# Nanobody substitutions against a BrnT family toxin

Target, a BrnT family toxin from Pseudomonadota: MIEFDPDKARLNRLKHGIDFTDVEPVFFDPRAFTTDRPWPTPRGTELRHITTGTDALGRVVTVVWTRRGTNLRLISARRPREDERKHYEEVG

Starting nanobody, numbered sequentially along the chain: EVQLAESGGGLVEPGGSLRLSCAASGRVRIGILAGWGRQAPGKQRELVATIITPDSINYVDSVKGRFTISRDNAKNTVYLQMNSLKPEDTAVYYCNALLRDERGITYTSWGQGTQVTVSS

Every structure and effect on binding described here was a computed estimate, and none was measured.

Variant 1. Isoleucine in place of Arg29 and glutamate in place of Gly31, both in CDR1, left a much weaker predicted binder than the starting design, the first reference. Arg29 had rested on target Phe28 and hydrogen-bonded to its backbone, while Gly31 had only grazed target Phe27 and Phe28. The variant could not be placed reliably. Losing that bond or putting a charge beside aromatic rings could each have been responsible.

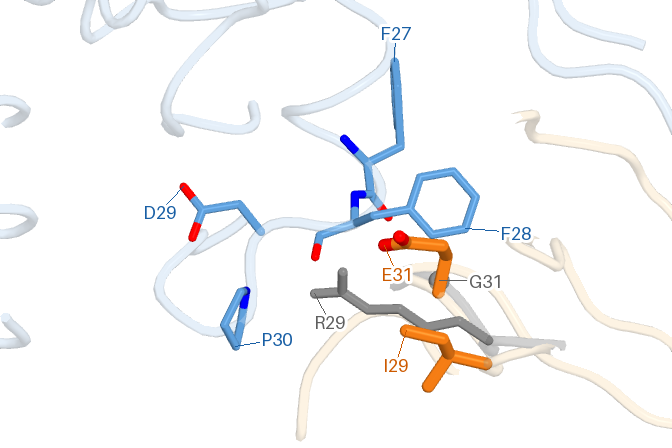
Isoleucine in place of Arg29 and glutamate in place of Gly31, laid onto the reference pose near target Phe27 and Phe28, with old side chains gray, new ones orange and target residues blue. Throughout, dashed lines are the polar contacts of just the one model drawn; the text goes by what most predictions agree on, which may be fewer bonds.

Variant 2. Threonine in place of Arg100, in CDR3, was classed as reducing predicted affinity. Both residues lay against target Phe28, so the contacts alone did not explain the loss. Arginine's long, positively charged side chain may have suited the ring better than a short polar one.

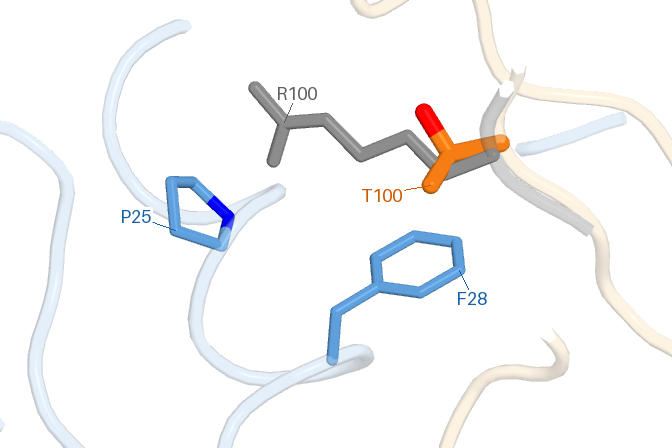
Threonine in place of Arg100, with target Pro25 and Phe28.

Variant 3. Glutamate in place of Leu98 and isoleucine in place of Thr108, both in CDR3, seemed to hurt predicted binding badly. Leu98 had nestled against target Phe27, Phe28 and Leu72, and Thr108 had hydrogen-bonded to the backbone of target Thr70. No dependable pose emerged. Burying a carboxylate in that hydrophobic patch was a plausible cause, although neither substitution was tested alone.

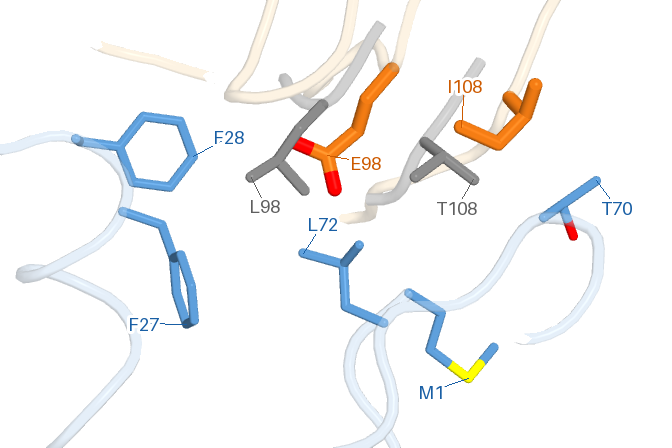
Glutamate in place of Leu98 and isoleucine in place of Thr108, with target Phe27, Phe28, Thr70 and Leu72.

Variant 4. Against the reference, the variant with tryptophan in place of Tyr107, in CDR3, won on predicted affinity. Either ring only brushed target Met1, and binder Leu98 lost its contact with target Leu72, so the contacts offered no reason for the gain. This variant became the reference.

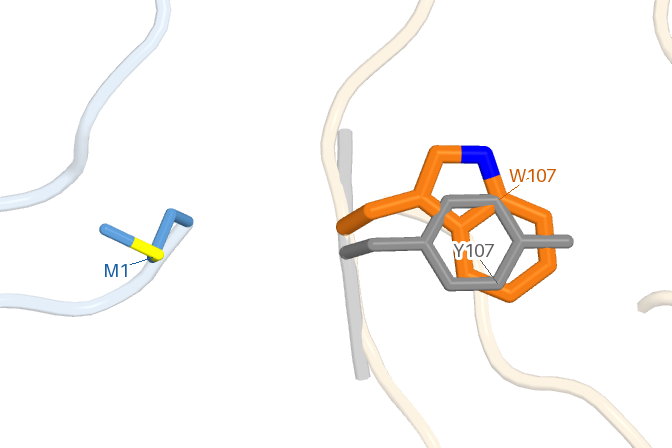
Tryptophan in place of Tyr107, with target Met1.

Variant 5. Phenylalanine in place of Ile52, in CDR2, made the nanobody a much weaker binder in the prediction. Isoleucine had packed against Thr34, His49 and Trp65 on the target's strands. Phenylalanine kept the two aromatic partners but lost Thr34, suggesting that the larger ring did not seat fully in this setting.

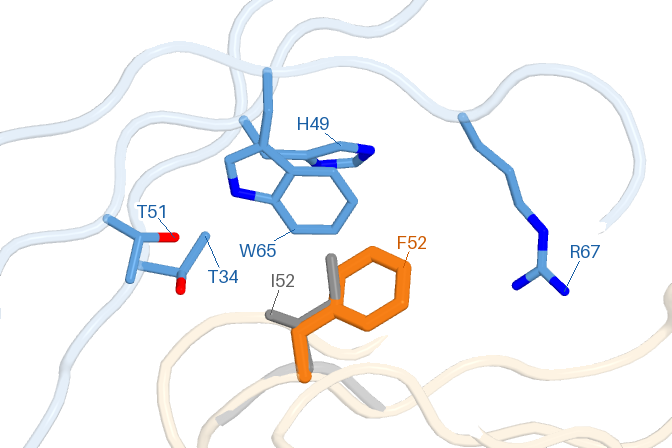
Phenylalanine in place of Ile52, with target Thr34, His49 and Trp65.

Variant 6. Tyrosine in place of Ser56, in CDR2, fell into the affinity-reducing class of predictions. Serine had touched target Thr34 and hydrogen-bonded to target Asp36. Tyrosine did both and added packing against target Asp36 and His49, but binder Asn58 lost its own hydrogen bond to Asp36. The extra bulk may have displaced a useful polar neighbor.

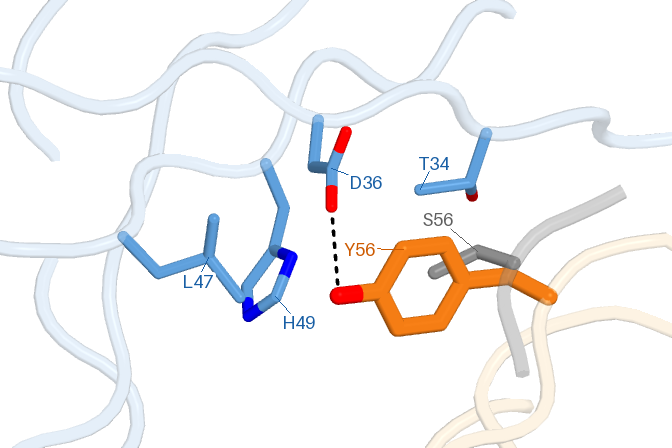
Tyrosine in place of Ser56, with target Thr34, Asp36 and His49.

Variant 7. Glycine in place of Arg100 appeared to hurt modelled binding. With no side chain, the position all but lost contact with target Phe28. Binder Leu98 regained target Leu72, but binder Thr53 lost its packing on target Phe33 and its hydrogen bonding to target Thr34. Together with the threonine result, this suggested that arginine's reach or charge mattered here.

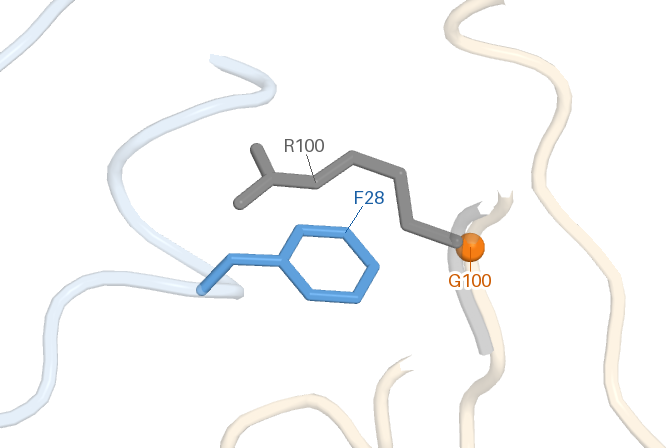
Glycine in place of Arg100, with target Phe28.

Variant 8. Compared with the reference, the variant with phenylalanine in place of both Ile52 and Thr108 came out ahead on predicted affinity. Thr108 had engaged only target Thr70. Phe108 spread across target Trp65, Arg67, Thr70, Asn71 and Leu72, and made a backbone-to-backbone hydrogen bond with Thr70. Phe52 this time reached target Thr34 as well as His49 and Trp65.

Nearby, binder Ile32 gained target Thr51, binder Pro54 gained target Phe33, and binder Thr53 traded packing on target Ala32 for a hydrogen bond to its backbone. Binder Leu33 let go of target Arg67 and Leu72. Since Phe52 alone had fared poorly, the gain probably depended on Phe108, by itself or through the pairing. Both were carried forward in the new reference.

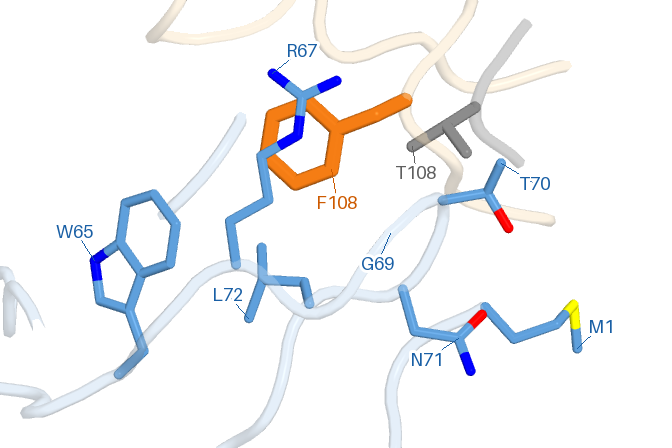
Phenylalanine in place of Thr108, with target Trp65, Arg67, Thr70, Asn71 and Leu72.

Variant 9. Leucine in place of Phe52 left a far weaker predicted binder. It held target His49 and Trp65 but missed Thr34. The contacts just gained by binder Ile32, Thr53 and Pro54 disappeared, and other packing by binder Leu33 and Thr53 did not make up for them. Hydrophobicity alone was apparently insufficient, and shape mattered too.

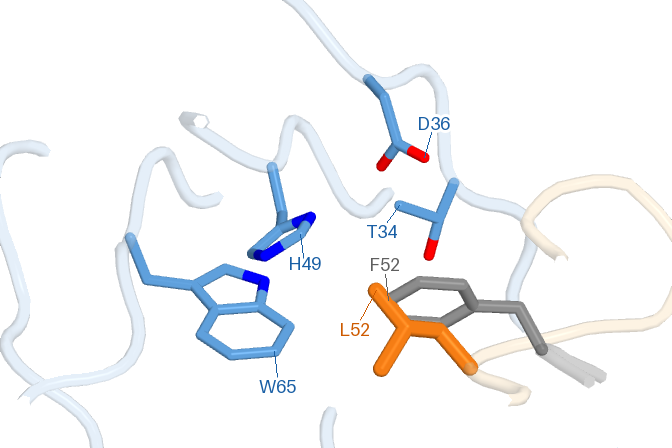
Leucine in place of Phe52, with target Thr34, His49 and Trp65.

Variant 10. Aspartate in place of Phe108 was classified as strongly affinity-reducing in the model. The ring's broad packing and the backbone bond gave way to glancing contacts with target Met1, Arg67 and Thr70, with no salt bridge to the arginine. The nanobody shifted, binder Leu33 moved against target Trp65 and Leu72, and binder Phe52 lost target Thr34. A short, charged side chain seemed unable to fill this site.

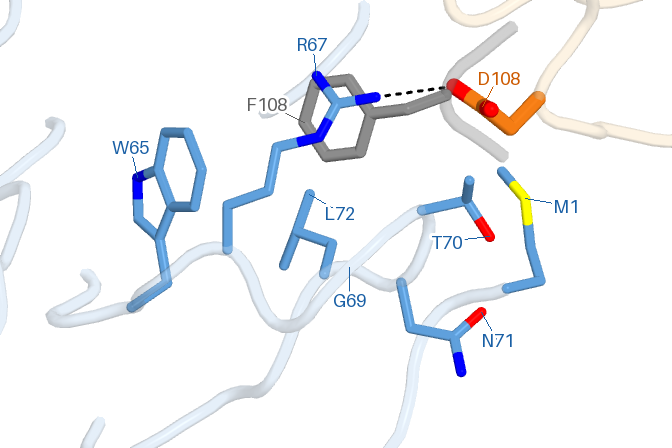
Aspartate in place of Phe108, with target Trp65, Arg67, Thr70 and Leu72.

Variant 11. Methionine in place of Phe108 seemed to do serious harm to predicted binding. The complex was too uncertain for new contacts to be assigned. Methionine is hydrophobic but flexible, so the result suggested that the surface around target Trp65, Arg67 and Leu72 preferred a flat, rigid ring.

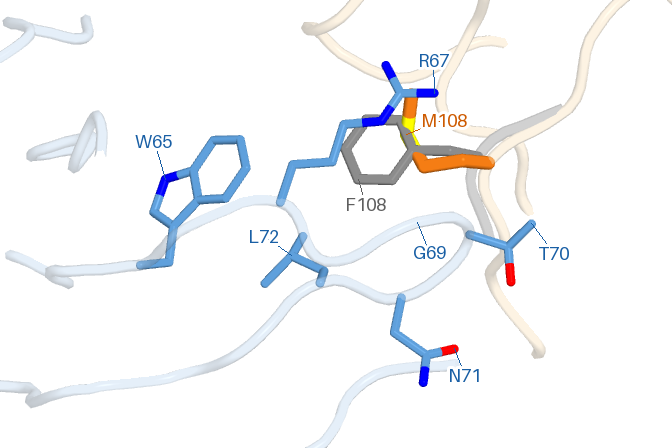
Methionine in place of Phe108, laid onto the reference pose, with target Trp65, Arg67 and Leu72.

Variant 12. Against the reference, the variant with asparagine in place of Arg29 and tyrosine in place of Leu98 lost heavily on predicted affinity. Arg29 by then only skimmed target Phe28, whereas Leu98 sat against target Phe28 and Leu72. No trustworthy pose was found. Tyrosine may have crowded leucine's niche, but the two substitutions could not be separated.

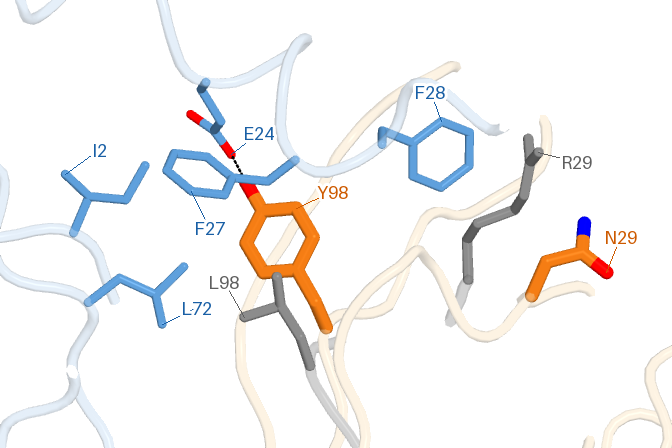
Asparagine in place of Arg29 and tyrosine in place of Leu98, with target Phe27, Phe28 and Leu72.

Variant 13. Histidine in place of Phe52 yielded a binder expected to be much weaker. It kept target His49 and Trp65 and added packing and a hydrogen bond with target Arg67, but lost Thr34. Binder Thr53 also lost its bond to the backbone of target Ala32, though binder Asn58 gained one to target Asp36. Every losing substitution at position 52 had given up Thr34, which suggested that spanning the site mattered more than new polar contacts.

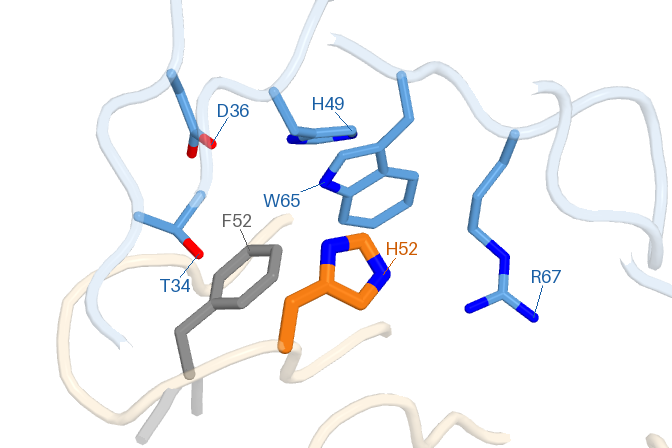
Histidine in place of Phe52, with target Thr34, His49, Trp65 and Arg67.

Variant 14. Phenylalanine in place of Leu33, in CDR1, was classed as enhancing predicted affinity. Leucine had been in marginal contact with target Trp65, and phenylalanine was equally marginal against target Arg67. The contacts did not account for the gain, though the ring might have firmed up the nanobody's own packing. This variant became the reference.

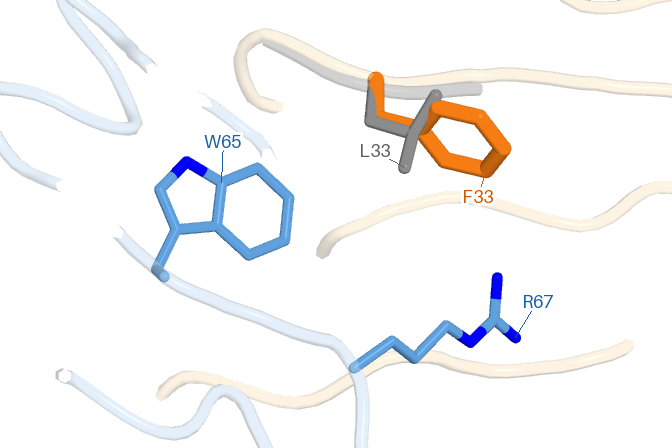
Phenylalanine in place of binder Leu33, with target Trp65 and Arg67.

Variant 15. Asparagine in place of Leu99, in CDR3, appeared to damage computed binding severely. Neither residue did more than graze target Phe28, but binder Thr106 exchanged its hydrogen bond to target Glu24 for simple packing. Leucine may have supported the loop shape needed for that bond.

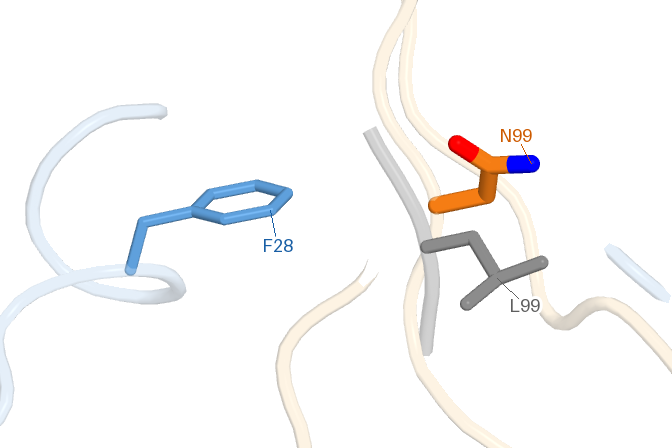
Asparagine in place of Leu99, with target Phe28.

Variant 16. Set against the reference, the variant with arginine in place of Asn96, in CDR3, fell far behind on predicted affinity. Asparagine had hydrogen-bonded to target Arg67, and the variant had no reliable pose. A long, positive side chain facing another arginine probably brought both crowding and repulsion.

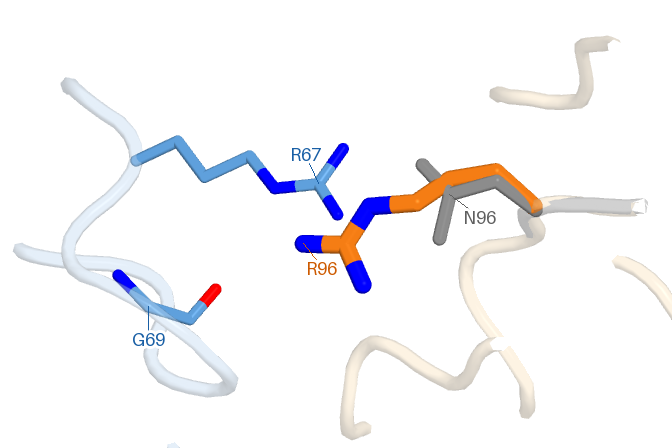
Arginine in place of Asn96, laid onto the reference pose, with target Arg67 and Gly69.

The best design overall was variant 14, carrying Phe33, Phe52, Trp107 and Phe108. It was predicted to bind far better than the starting nanobody, with a confidently modelled interface.

Final sequence: EVQLAESGGGLVEPGGSLRLSCAASGRVRIGIFAGWGRQAPGKQRELVATIFTPDSINYVDSVKGRFTISRDNAKNTVYLQMNSLKPEDTAVYYCNALLRDERGITWFSWGQGTQVTVSS

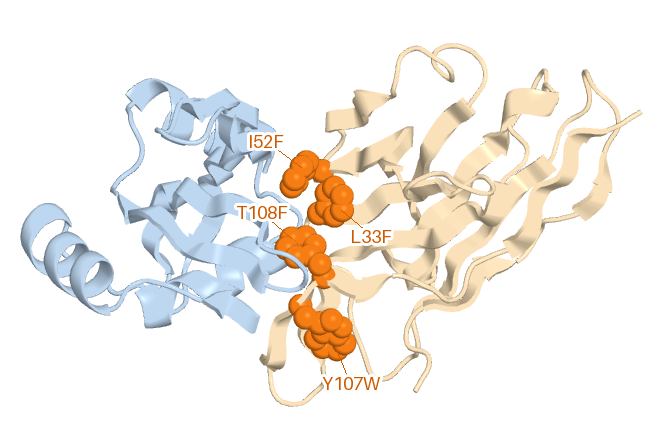
The whole final complex, with the target pale blue, the nanobody pale orange and side chains differing from the start as orange spheres.

The predictions favored two phenylalanines on the target's strands, kept as a pair: binder Phe108 across target Trp65, Arg67 and Thr70 to Leu72, and binder Phe52 spanning target Thr34, His49 and Trp65. Around the helical Phe27 and Phe28 of the target, the preferred design used aliphatic packing from binder Ile32 and Leu98, plus binder Arg100, which also formed a salt bridge with target Glu24. Small polar residues supplied hydrogen bonds, from binder Asn96 to target Arg67, binder Thr106 to target Glu24 and binder Thr53 to the backbone of target Ala32. Backbone pairing joined binder Ile32, Thr106 and Phe108 to target Phe27, Met1 and Thr70, respectively.

Despite little direct contact, the predictions also favored phenylalanine at binder position 33, tryptophan at 107 and leucine at 99. They argued against giving up the ring at 108, losing target Thr34 from position 52, shortening Arg100, enlarging Ser56 to tyrosine, or placing a positive charge at 96. Changes at binder Arg29, Gly31 and Leu98 fared badly only in pairs, so their individual tolerances remained open.